# Recognition of MsrA by a minibinder

The target is peptide methionine sulfoxide reductase MsrA.

Target sequence: MSDTFDTAIFAGGCFWCMVKPFDTLPGIEKVISGYTGGFVENPTYEQVKNHETGHTEAVKIIYDPTVISYDQLVQIYWQQTDPTDAMGQFQDRGDNYRPVIFVKNEEQRRIATASREKLAASPLFTDPIVTQIEPVKPFYEAEARHQDFYKKNPERFAKEEAQGREAFVRDHWQSTTDNA

Starting binder sequence: QRRFPETYREVLRLDEAAVERLLGIAQAVEERQGPAAALAFYRAGRRSIRRYSRPLLEEAEREERRQ

Predicted structure:
């Protein structure tokens, strides 16, 4: 068997917040914060924040598929995002925070599509699920100061997370555990 | 000049810019998934934009009426 890691790319709002819980899971080698899905090469954080690039903030997850599956990663992704919000996530507003699953091949596309259909059929959300499933585009790593932000800046991160993601996750998933 | 009329126009301009970007994204959704998916996406995007701009517009309108 190959020892090759696989990759998954998710956009779900602020990429500081999207690193957790993924980076703590068995089978995860690395989580990289970056920009993708747009039309500008080598964008800066400021360009993306100013809606100049078409990019989302995103995370690239490098994982061992013999330990954790792509489908399991997608399930965790649903638990971290508001899939009904097309132009932001929580207090982070704009197209640079839109929710997207970027798929690298037909197998990822099939798994992500089936998972989205299952979520849409569940009672968890009454508004339509609008998270997009898009082919991967070049992924640009964010500036070093943005990598592993919650470890480097725990007090600042706590303020950012308090802006609604934690409460949303608790309200939709903790009170309805086993309904995903 | 009172700041609130300027604030109201500023909120409207930002909202319009967000809608323009939403429209561009919805066109890409149409290319990938067809017009029904694009319409659902566009409607969700308008709700998303309006949810966060509406309180600002209402406050700006209240301040204009005080003038």
């Amino acid at each position: 068997m190959s020892d090759t890691f696989d990759t998954a790319i998710f956009a779900g709002g602020c990429f500081w917040c999207m690193v957790k819980p993924f980076d703590t899971l068995p089978g995860i080698e690395k989580v990289i914060s970056g920009y993708t899905g747009g039309f500008v090469e080598n964008p800066t954080y400021e360009q993306v924040k100013n809606h100049e690039t078409g990019h989302t903030e995103a995370v690239k997850i490098i994982y061992d598929p013999t330990v954790i599956s792509y489908d399991q990663l997608v399930q965790i992704y649903w638990q971290q995002t508001d899939p009904t919000d097309a132009m932001g996530q929580f207090q982070d507003r704009g197209d640079n925070y839109r929710p997207v699953i970027f798929v690298k091949n037909e197998e990822q596309r099939r798994i992500a599509t089936a998972s989205r259909e299952k979520l849409a059929a569940s009672p968890l959300f009454t508004d339509p699920i609008v998270t997009q499933i898009e082919p991967v585009k070049p992924f640009y790593e964010a500036e070093a100061r943005h990598q592993d932000f919650y470890k480097k800046n725990p007090e600042r991160f706590a303020k950012e997370e308090a802006q609604g993601r934690e409460a949303f996750v608790r309200d939709h998933w903790q009170s309805t555990t086993d309904n995903a | 000049q009172r700041r609130f009329p300027e604030t109201y126009r500023e909120v409207l301009r930002l909202d319009e810019a967000a809608v323009e970007r939403l429209l561009g994204i919805a066109q890409a959704v149409e290319e990938r998934q067809g017009p029904a998916a694009a319409l659902a996406f566009y409607r969700a995007g308008r709700r998303s934009i309006r949810r966060y701009s509406r309180p600002l517009l209402e406050e700006a309108e209240r301040e204009e009426r005080r003038q």

Every structure here is computed rather than measured, so each effect on binding is a prediction.

## Contacts with the target's Asp85 and Gln132

The first mutant changes binder serine 48 to threonine. In the starting design, which serves as the first template, this serine on helix 2 hydrogen-bonds to the target's Asp85 and Arg93 and rests against Met87. With threonine in place, predicted binding is weaker than for the template. Thr48 keeps the bond to Asp85 but loses the one to Arg93. Its extra methyl group may fit awkwardly against this target loop.

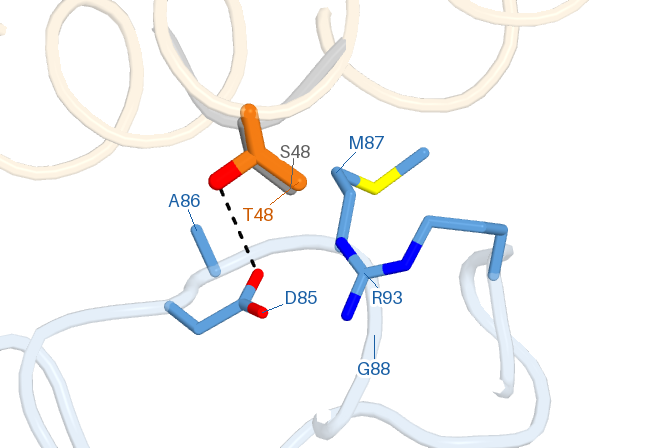
Serine 48 to threonine, with the old side chain gray, the new one orange, and target residues including Asp85, Met87 and Arg93 blue. Here and below, any dashes link polar atoms that lie close in one sampled model; the text goes by what most predictions agree on, which may be fewer bonds.

Let's talk about phenylalanine 41 to lysine, a helix 2 swap of a ring that lies against the target's Ala86 and Gln132. It is predicted to hurt binding severely. The mutant cannot be placed reliably on the target, probably because a flexible, charged chain is a poor substitute for a broad nonpolar surface.

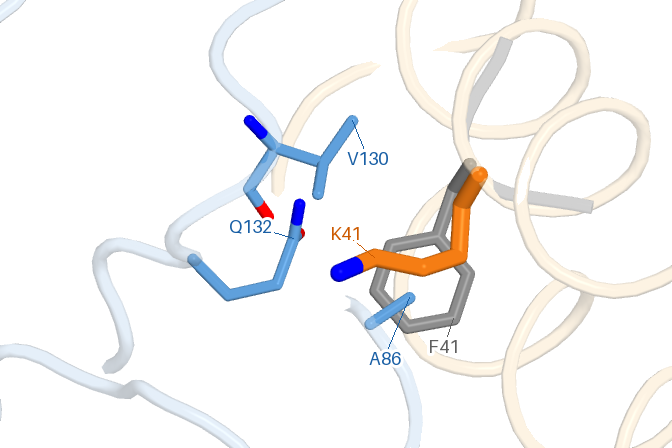
Phenylalanine 41 to lysine, laid onto the template's pose beside target Ala86, Val130 and Gln132.

On helix 1, the next mutant pairs valine 29 to threonine with arginine 32 to histidine. Both original residues contact the target's Gln132, and the arginine also forms a salt bridge with Glu134. The binder with these swaps is predicted to fall far short of the template. No dependable pose emerges. Added polarity at 29 or shorter reach at 32 could be responsible, but the effects cannot be separated.

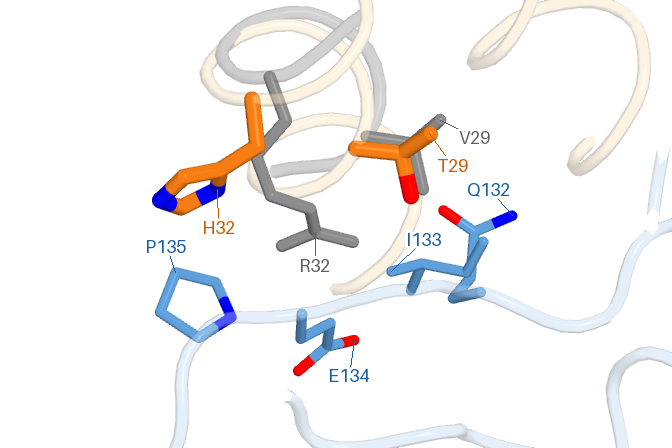
Valine 29 to threonine and arginine 32 to histidine, laid onto the template's pose along target Gln132 to Pro135.

Glycine 45 to alanine adds a methyl group where helix 2 grazes the target's Ala86 and Met87. With alanine in place, modelled binding is weaker than for the template. The binder adopts a different pose, with Ala45 only brushing Met87. Having no side chain here may let the helix approach the loop closely.

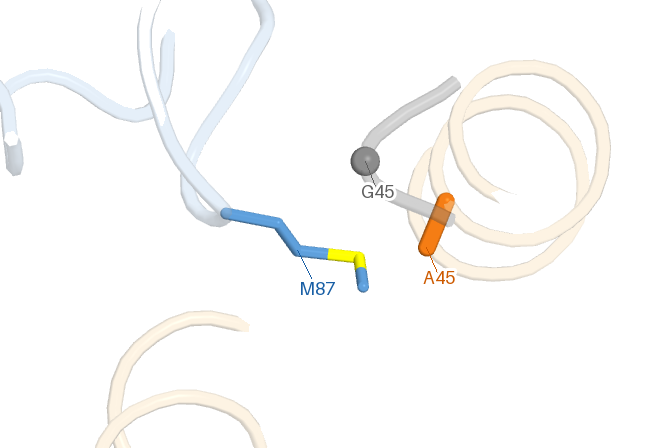
Glycine 45 to alanine near target Met87, with the template laid onto the new pose.

## The target's strand and neighbouring loops

Consider glutamine 33 to glutamate, at a helix 1 position that hydrogen-bonds to the target's Gln132. The swap is predicted to help binding. Glu33 gives up that bond and makes only glancing contact with Gln132 and the target's Arg116, while several contacts elsewhere rearrange. Attraction between the new carboxylate and Arg116 is a plausible reason for the gain. This mutant becomes the template.

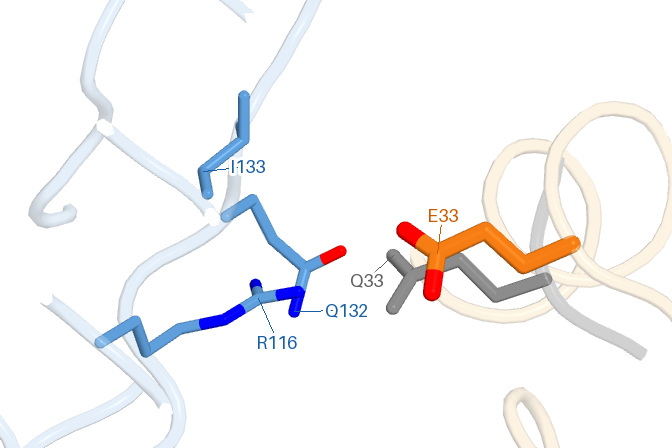
Glutamine 33 to glutamate, with target Arg116, Gln132 and Ile133.

Alanine 44 to isoleucine enlarges a helix 2 residue that sits against the target's Pro128. The binder with isoleucine is expected to underperform the template by a wide margin. It takes a different pose, in which Ile44 meets the target's Thr84 and Asp127. The branched side chain is probably too bulky for the original fit.

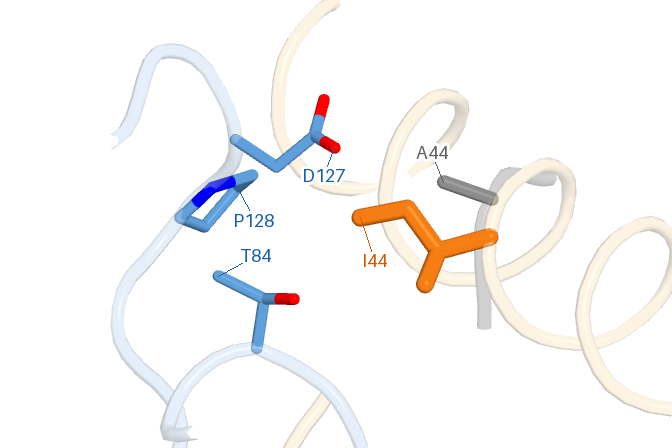
Alanine 44 to isoleucine near target Thr84, Asp127 and Pro128, with the template laid onto the new pose.

Three helix 1 swaps come together: alanine 18 to glutamine, valine 29 to leucine and arginine 32 to leucine. The alanine and valine lightly touch the target's Met87 and Gln132, respectively, while the arginine hydrogen-bonds to Gln132 and the Ile133 backbone. With all three in place, predicted binding is far weaker than for the template. Gln18 hydrogen-bonds to the target's Asp95 and Leu29 leans on Gln132, but Leu32 has no lasting partner and the pose shifts. The new contacts may not repay that displacement, though no single swap can be blamed.

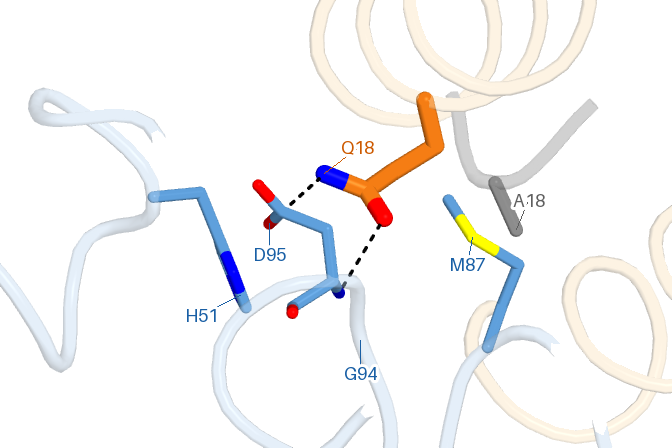
Alanine 18 to glutamine, with target His51, Met87, Gly94 and Asp95.

## Around the target's Met87, Asp95 and Glu134

Let's turn to isoleucine 49 to valine and tyrosine 52 to alanine, both on helix 2. The isoleucine touches the target's Met87, while the tyrosine hydrogen-bonds to Asp82 and lies against Asp85, Phe90 and Arg93. The pair leaves predicted binding essentially unchanged. Val49 still reaches Met87, but Ala52 only skims Arg93. Closer contact between binder Ala18 and Met87 may compensate, or the tyrosine may contribute less than its size suggests. Neither swap is kept.

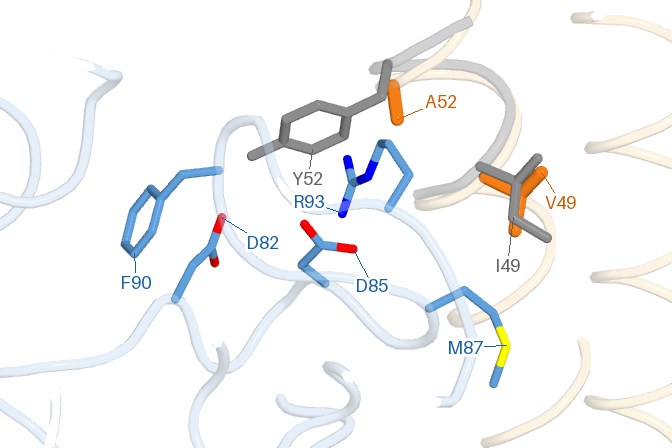
Isoleucine 49 to valine and tyrosine 52 to alanine, with target Asp82, Asp85, Met87, Phe90 and Arg93.

Arginine 21 to leucine replaces a helix 1 residue that contacts the target's Met87 and forms a salt bridge with Asp95. The binder with leucine is predicted to trail the template badly. Leu21 rests against the target's His51 and Asp95 but cannot pair with the carboxylate, which suggests that positive charge matters here.

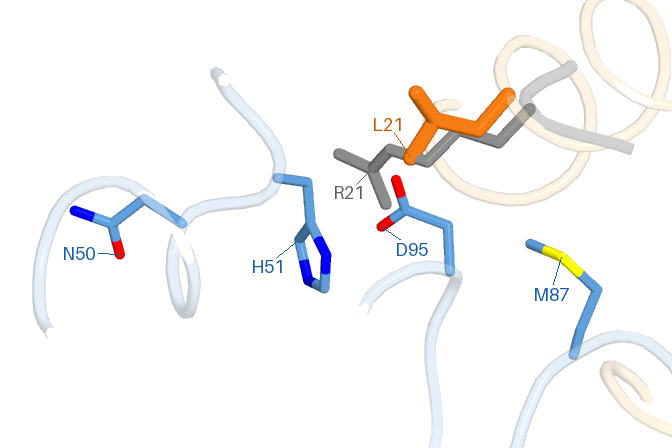
Arginine 21 to leucine, with target His51, Met87 and Asp95.

Arginine 32 to isoleucine alters the binder residue that hydrogen-bonds to the target's Gln132 and Ile133 and lies along Glu134. With isoleucine in place, computed binding is about the same as for the template. Ile32 scarcely reaches the strand, while binder Ile25 gains contact with the target's Asp95 amid other small adjustments. The arginine's bonds thus appear dispensable in this setting. The template is retained.

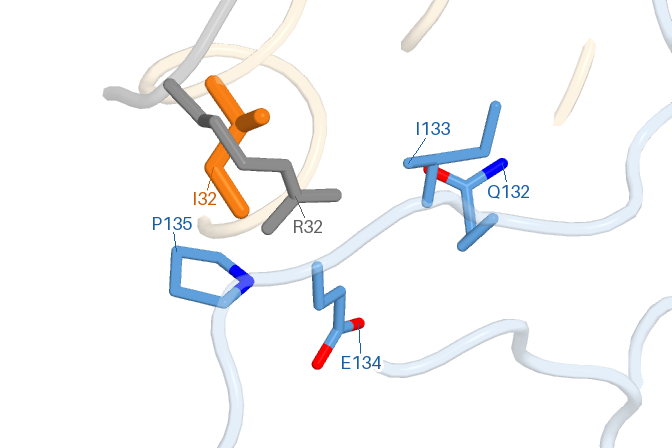
Arginine 32 to isoleucine, beside target Gln132 to Pro135.

Now take arginine 21 to methionine together with arginine 32 to alanine. The first arginine pairs with the target's Asp95, and the second bonds to the strand at Gln132 and Ile133. The combination is predicted to hurt binding greatly, and it yields no trustworthy pose. Given the single swaps at these positions, lost charge at 21 is the likelier cause, although Ala32 may contribute.

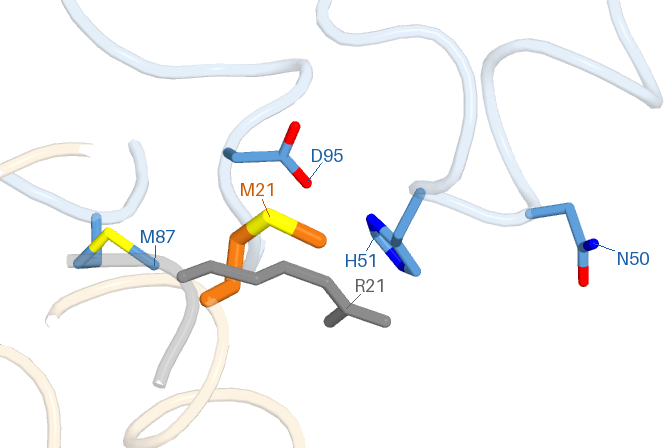
Arginine 21 to methionine, with target His51, Met87 and Asp95.

Another helix 1 mutant combines leucine 14 to lysine with arginine 21 to lysine. The leucine has no persistent target contact, whereas the arginine touches the target's Met87 and bridges to Asp95. The binder with both lysines is predicted to outbind the template. Lys21 lies against Met87 and Asp95 and hydrogen-bonds to the backbone of the target's His51, while Lys14 remains free. Keeping a positive charge near Asp95 while adding that bond may explain the gain, but neither swap is tested alone. Both enter the template.

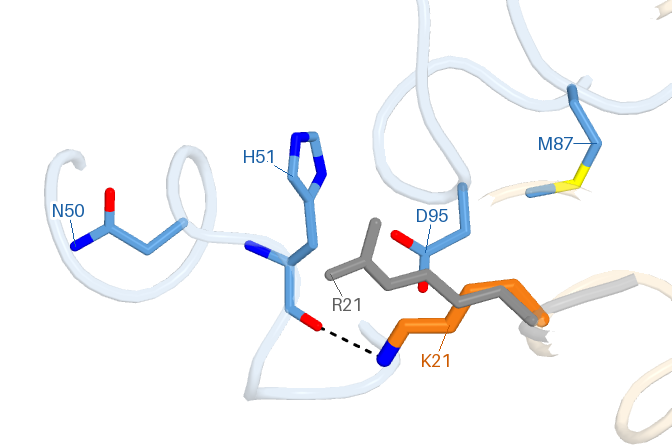
Arginine 21 to lysine, with target Asn50, His51, Met87 and Asp95.

## From the target's Asp127 to Pro135

Valine 29 to leucine is next paired with arginine 47 to tryptophan. The valine grazes the target's Gln132, and the arginine, on helix 2, forms a salt bridge with Asp127. With both swaps in place, predicted binding is about level with the template's. Leu29 remains a marginal contact and Trp47 lies against Asp127. That packing, along with a new salt bridge from binder Lys21 to target Asp95, may offset the lost charge pair. The swaps are not carried forward.

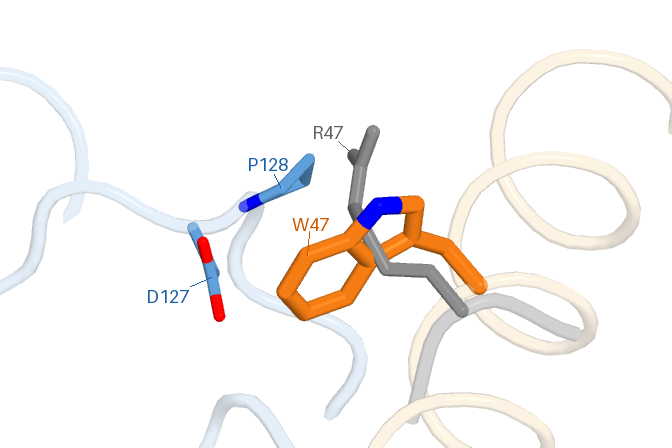
Arginine 47 to tryptophan, with target Asp127 and Pro128.

Let's talk about leucine 12 to valine with arginine 32 to glutamate. The leucine, on helix 1, has no regular target partner, while the arginine contacts the target's Gln132 and Glu134. The pair is expected to hurt binding. Val12 stays out of contact, and Glu32 forms a salt bridge with the target's Arg109. Repulsion from nearby Glu134 could outweigh that bridge, though an effect of Val12 cannot be excluded.

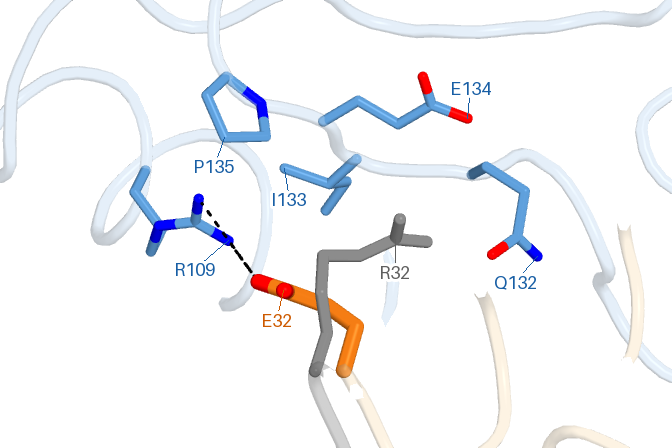
Arginine 32 to glutamate, with target Arg109, Gln132 and Glu134.

Phenylalanine 41 to serine exchanges the binder ring now seated among the target's Ala86, Val130 and Gln132. The binder with serine is predicted to underperform the template greatly. As with lysine, no reliable pose is found. Two quite different polar replacements give the same result, pointing to a need for nonpolar bulk.

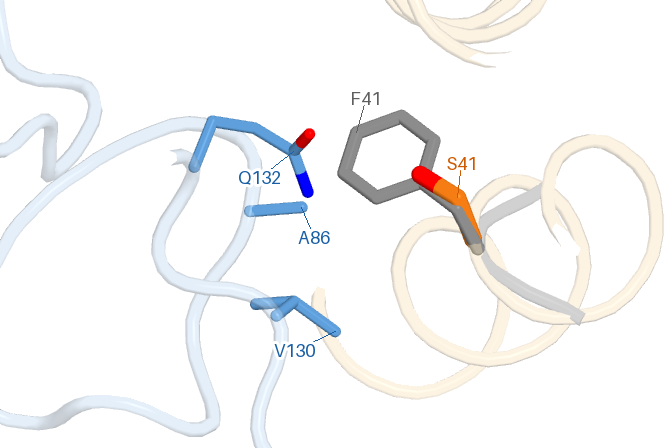
Phenylalanine 41 to serine, laid onto the template's pose beside target Ala86, Val130 and Gln132.

## The target loops facing both helices

Isoleucine 25 to valine, on helix 1, comes with arginine 47 to valine. The isoleucine rests on the target's Arg98, and the arginine pairs with Asp127. With the two valines in place, modelled binding is far weaker than for the template. Val25 still touches Arg98, but Val47 loses hold of the target. Unlike tryptophan, valine may be too short to replace the salt bridge with packing, although the smaller residue at 25 could share the cost.

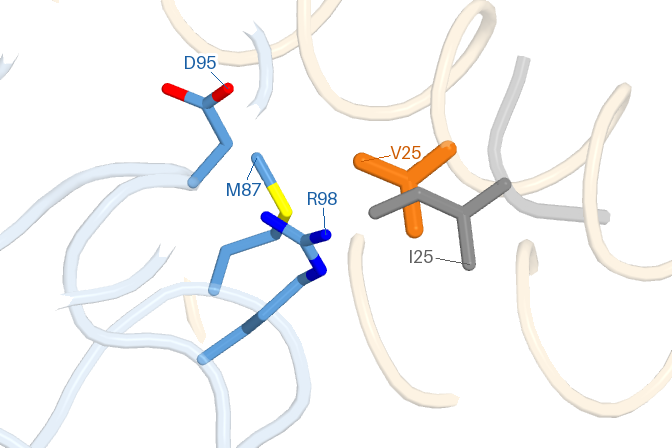
Isoleucine 25 to valine, with target Met87, Asp95 and Arg98.

Consider leucine 12 to glutamine, alanine 18 to phenylalanine and alanine 40 to threonine. Of the original binder residues, Ala18 brushes the target's Met87 and the others make no sustained contact. Together the swaps are predicted to help binding. Phe18 spreads across the target's His51, Met87, Arg93 and Gly94, Thr40 on helix 2 meets the target's Pro128, and Gln12 remains unengaged. Covering more target surface probably helps, though the credit cannot be divided. All three join the template.

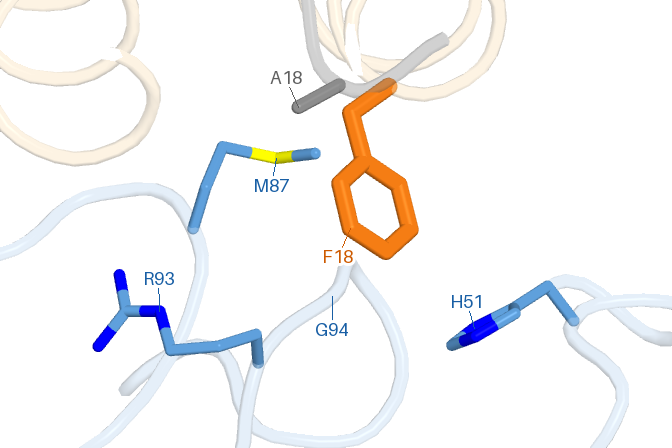
Alanine 18 to phenylalanine, with target His51, Met87, Arg93 and Gly94.

Glutamate 33 to phenylalanine is combined with serine 48 to phenylalanine. In the template, the glutamate forms a salt bridge with the target's Arg116, and the serine hydrogen-bonds to Asp85 and Arg93. The binder with both rings is predicted to underperform the template. Its pose changes, and neither ring finds a stable contact. The loss of polar partners, perhaps with crowding at 48, is a likely explanation.

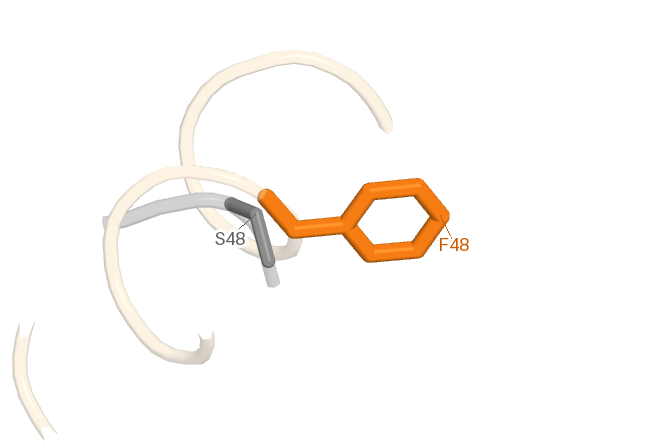
Serine 48 to phenylalanine, with the template laid onto the new pose.

## What MsrA asks of a binder

The best design overall carries leucine 12 to glutamine, leucine 14 to lysine, alanine 18 to phenylalanine, arginine 21 to lysine, glutamine 33 to glutamate and alanine 40 to threonine. Its interface is modelled with confidence, and its predicted binding is far stronger than that of the starting design.

Final binder sequence: QRRFPETYREVQRKDEAFVEKLLGIAQAVEEREGPAAALTFYRAGRRSIRRYSRPLLEEAEREERRQ

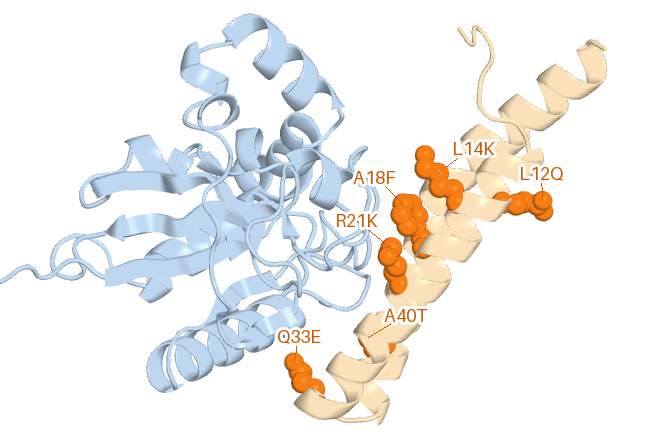
The final complex, with the target pale blue, the binder pale orange, and side chains that differ from the start as orange spheres.

The predictions favor nonpolar packing supported by complementary charges. Binder Phe41, against the target's Ala86 and Gln132, is the clearest anchor, while binder Phe18, Leu22 and Ile49 gather around the target's Met87. The preferred charges are positive at binder position 21, near target Asp95, and negative at 33, near target Arg116. Position 47 appears to need a side chain long enough to reach target Asp127. Support for Phe18, Lys21 and Thr40 comes only from combined swaps.

Where helix 2 approaches the target's loops, the predictions favor the small residues Ala44, Gly45 and Ser48. Binder positions 32, 49 and 52 allow some latitude, though an acid at 32 is suspect. The changes to avoid are a polar residue at 41, an uncharged one at 21, and extra bulk at 44, 45 or 48.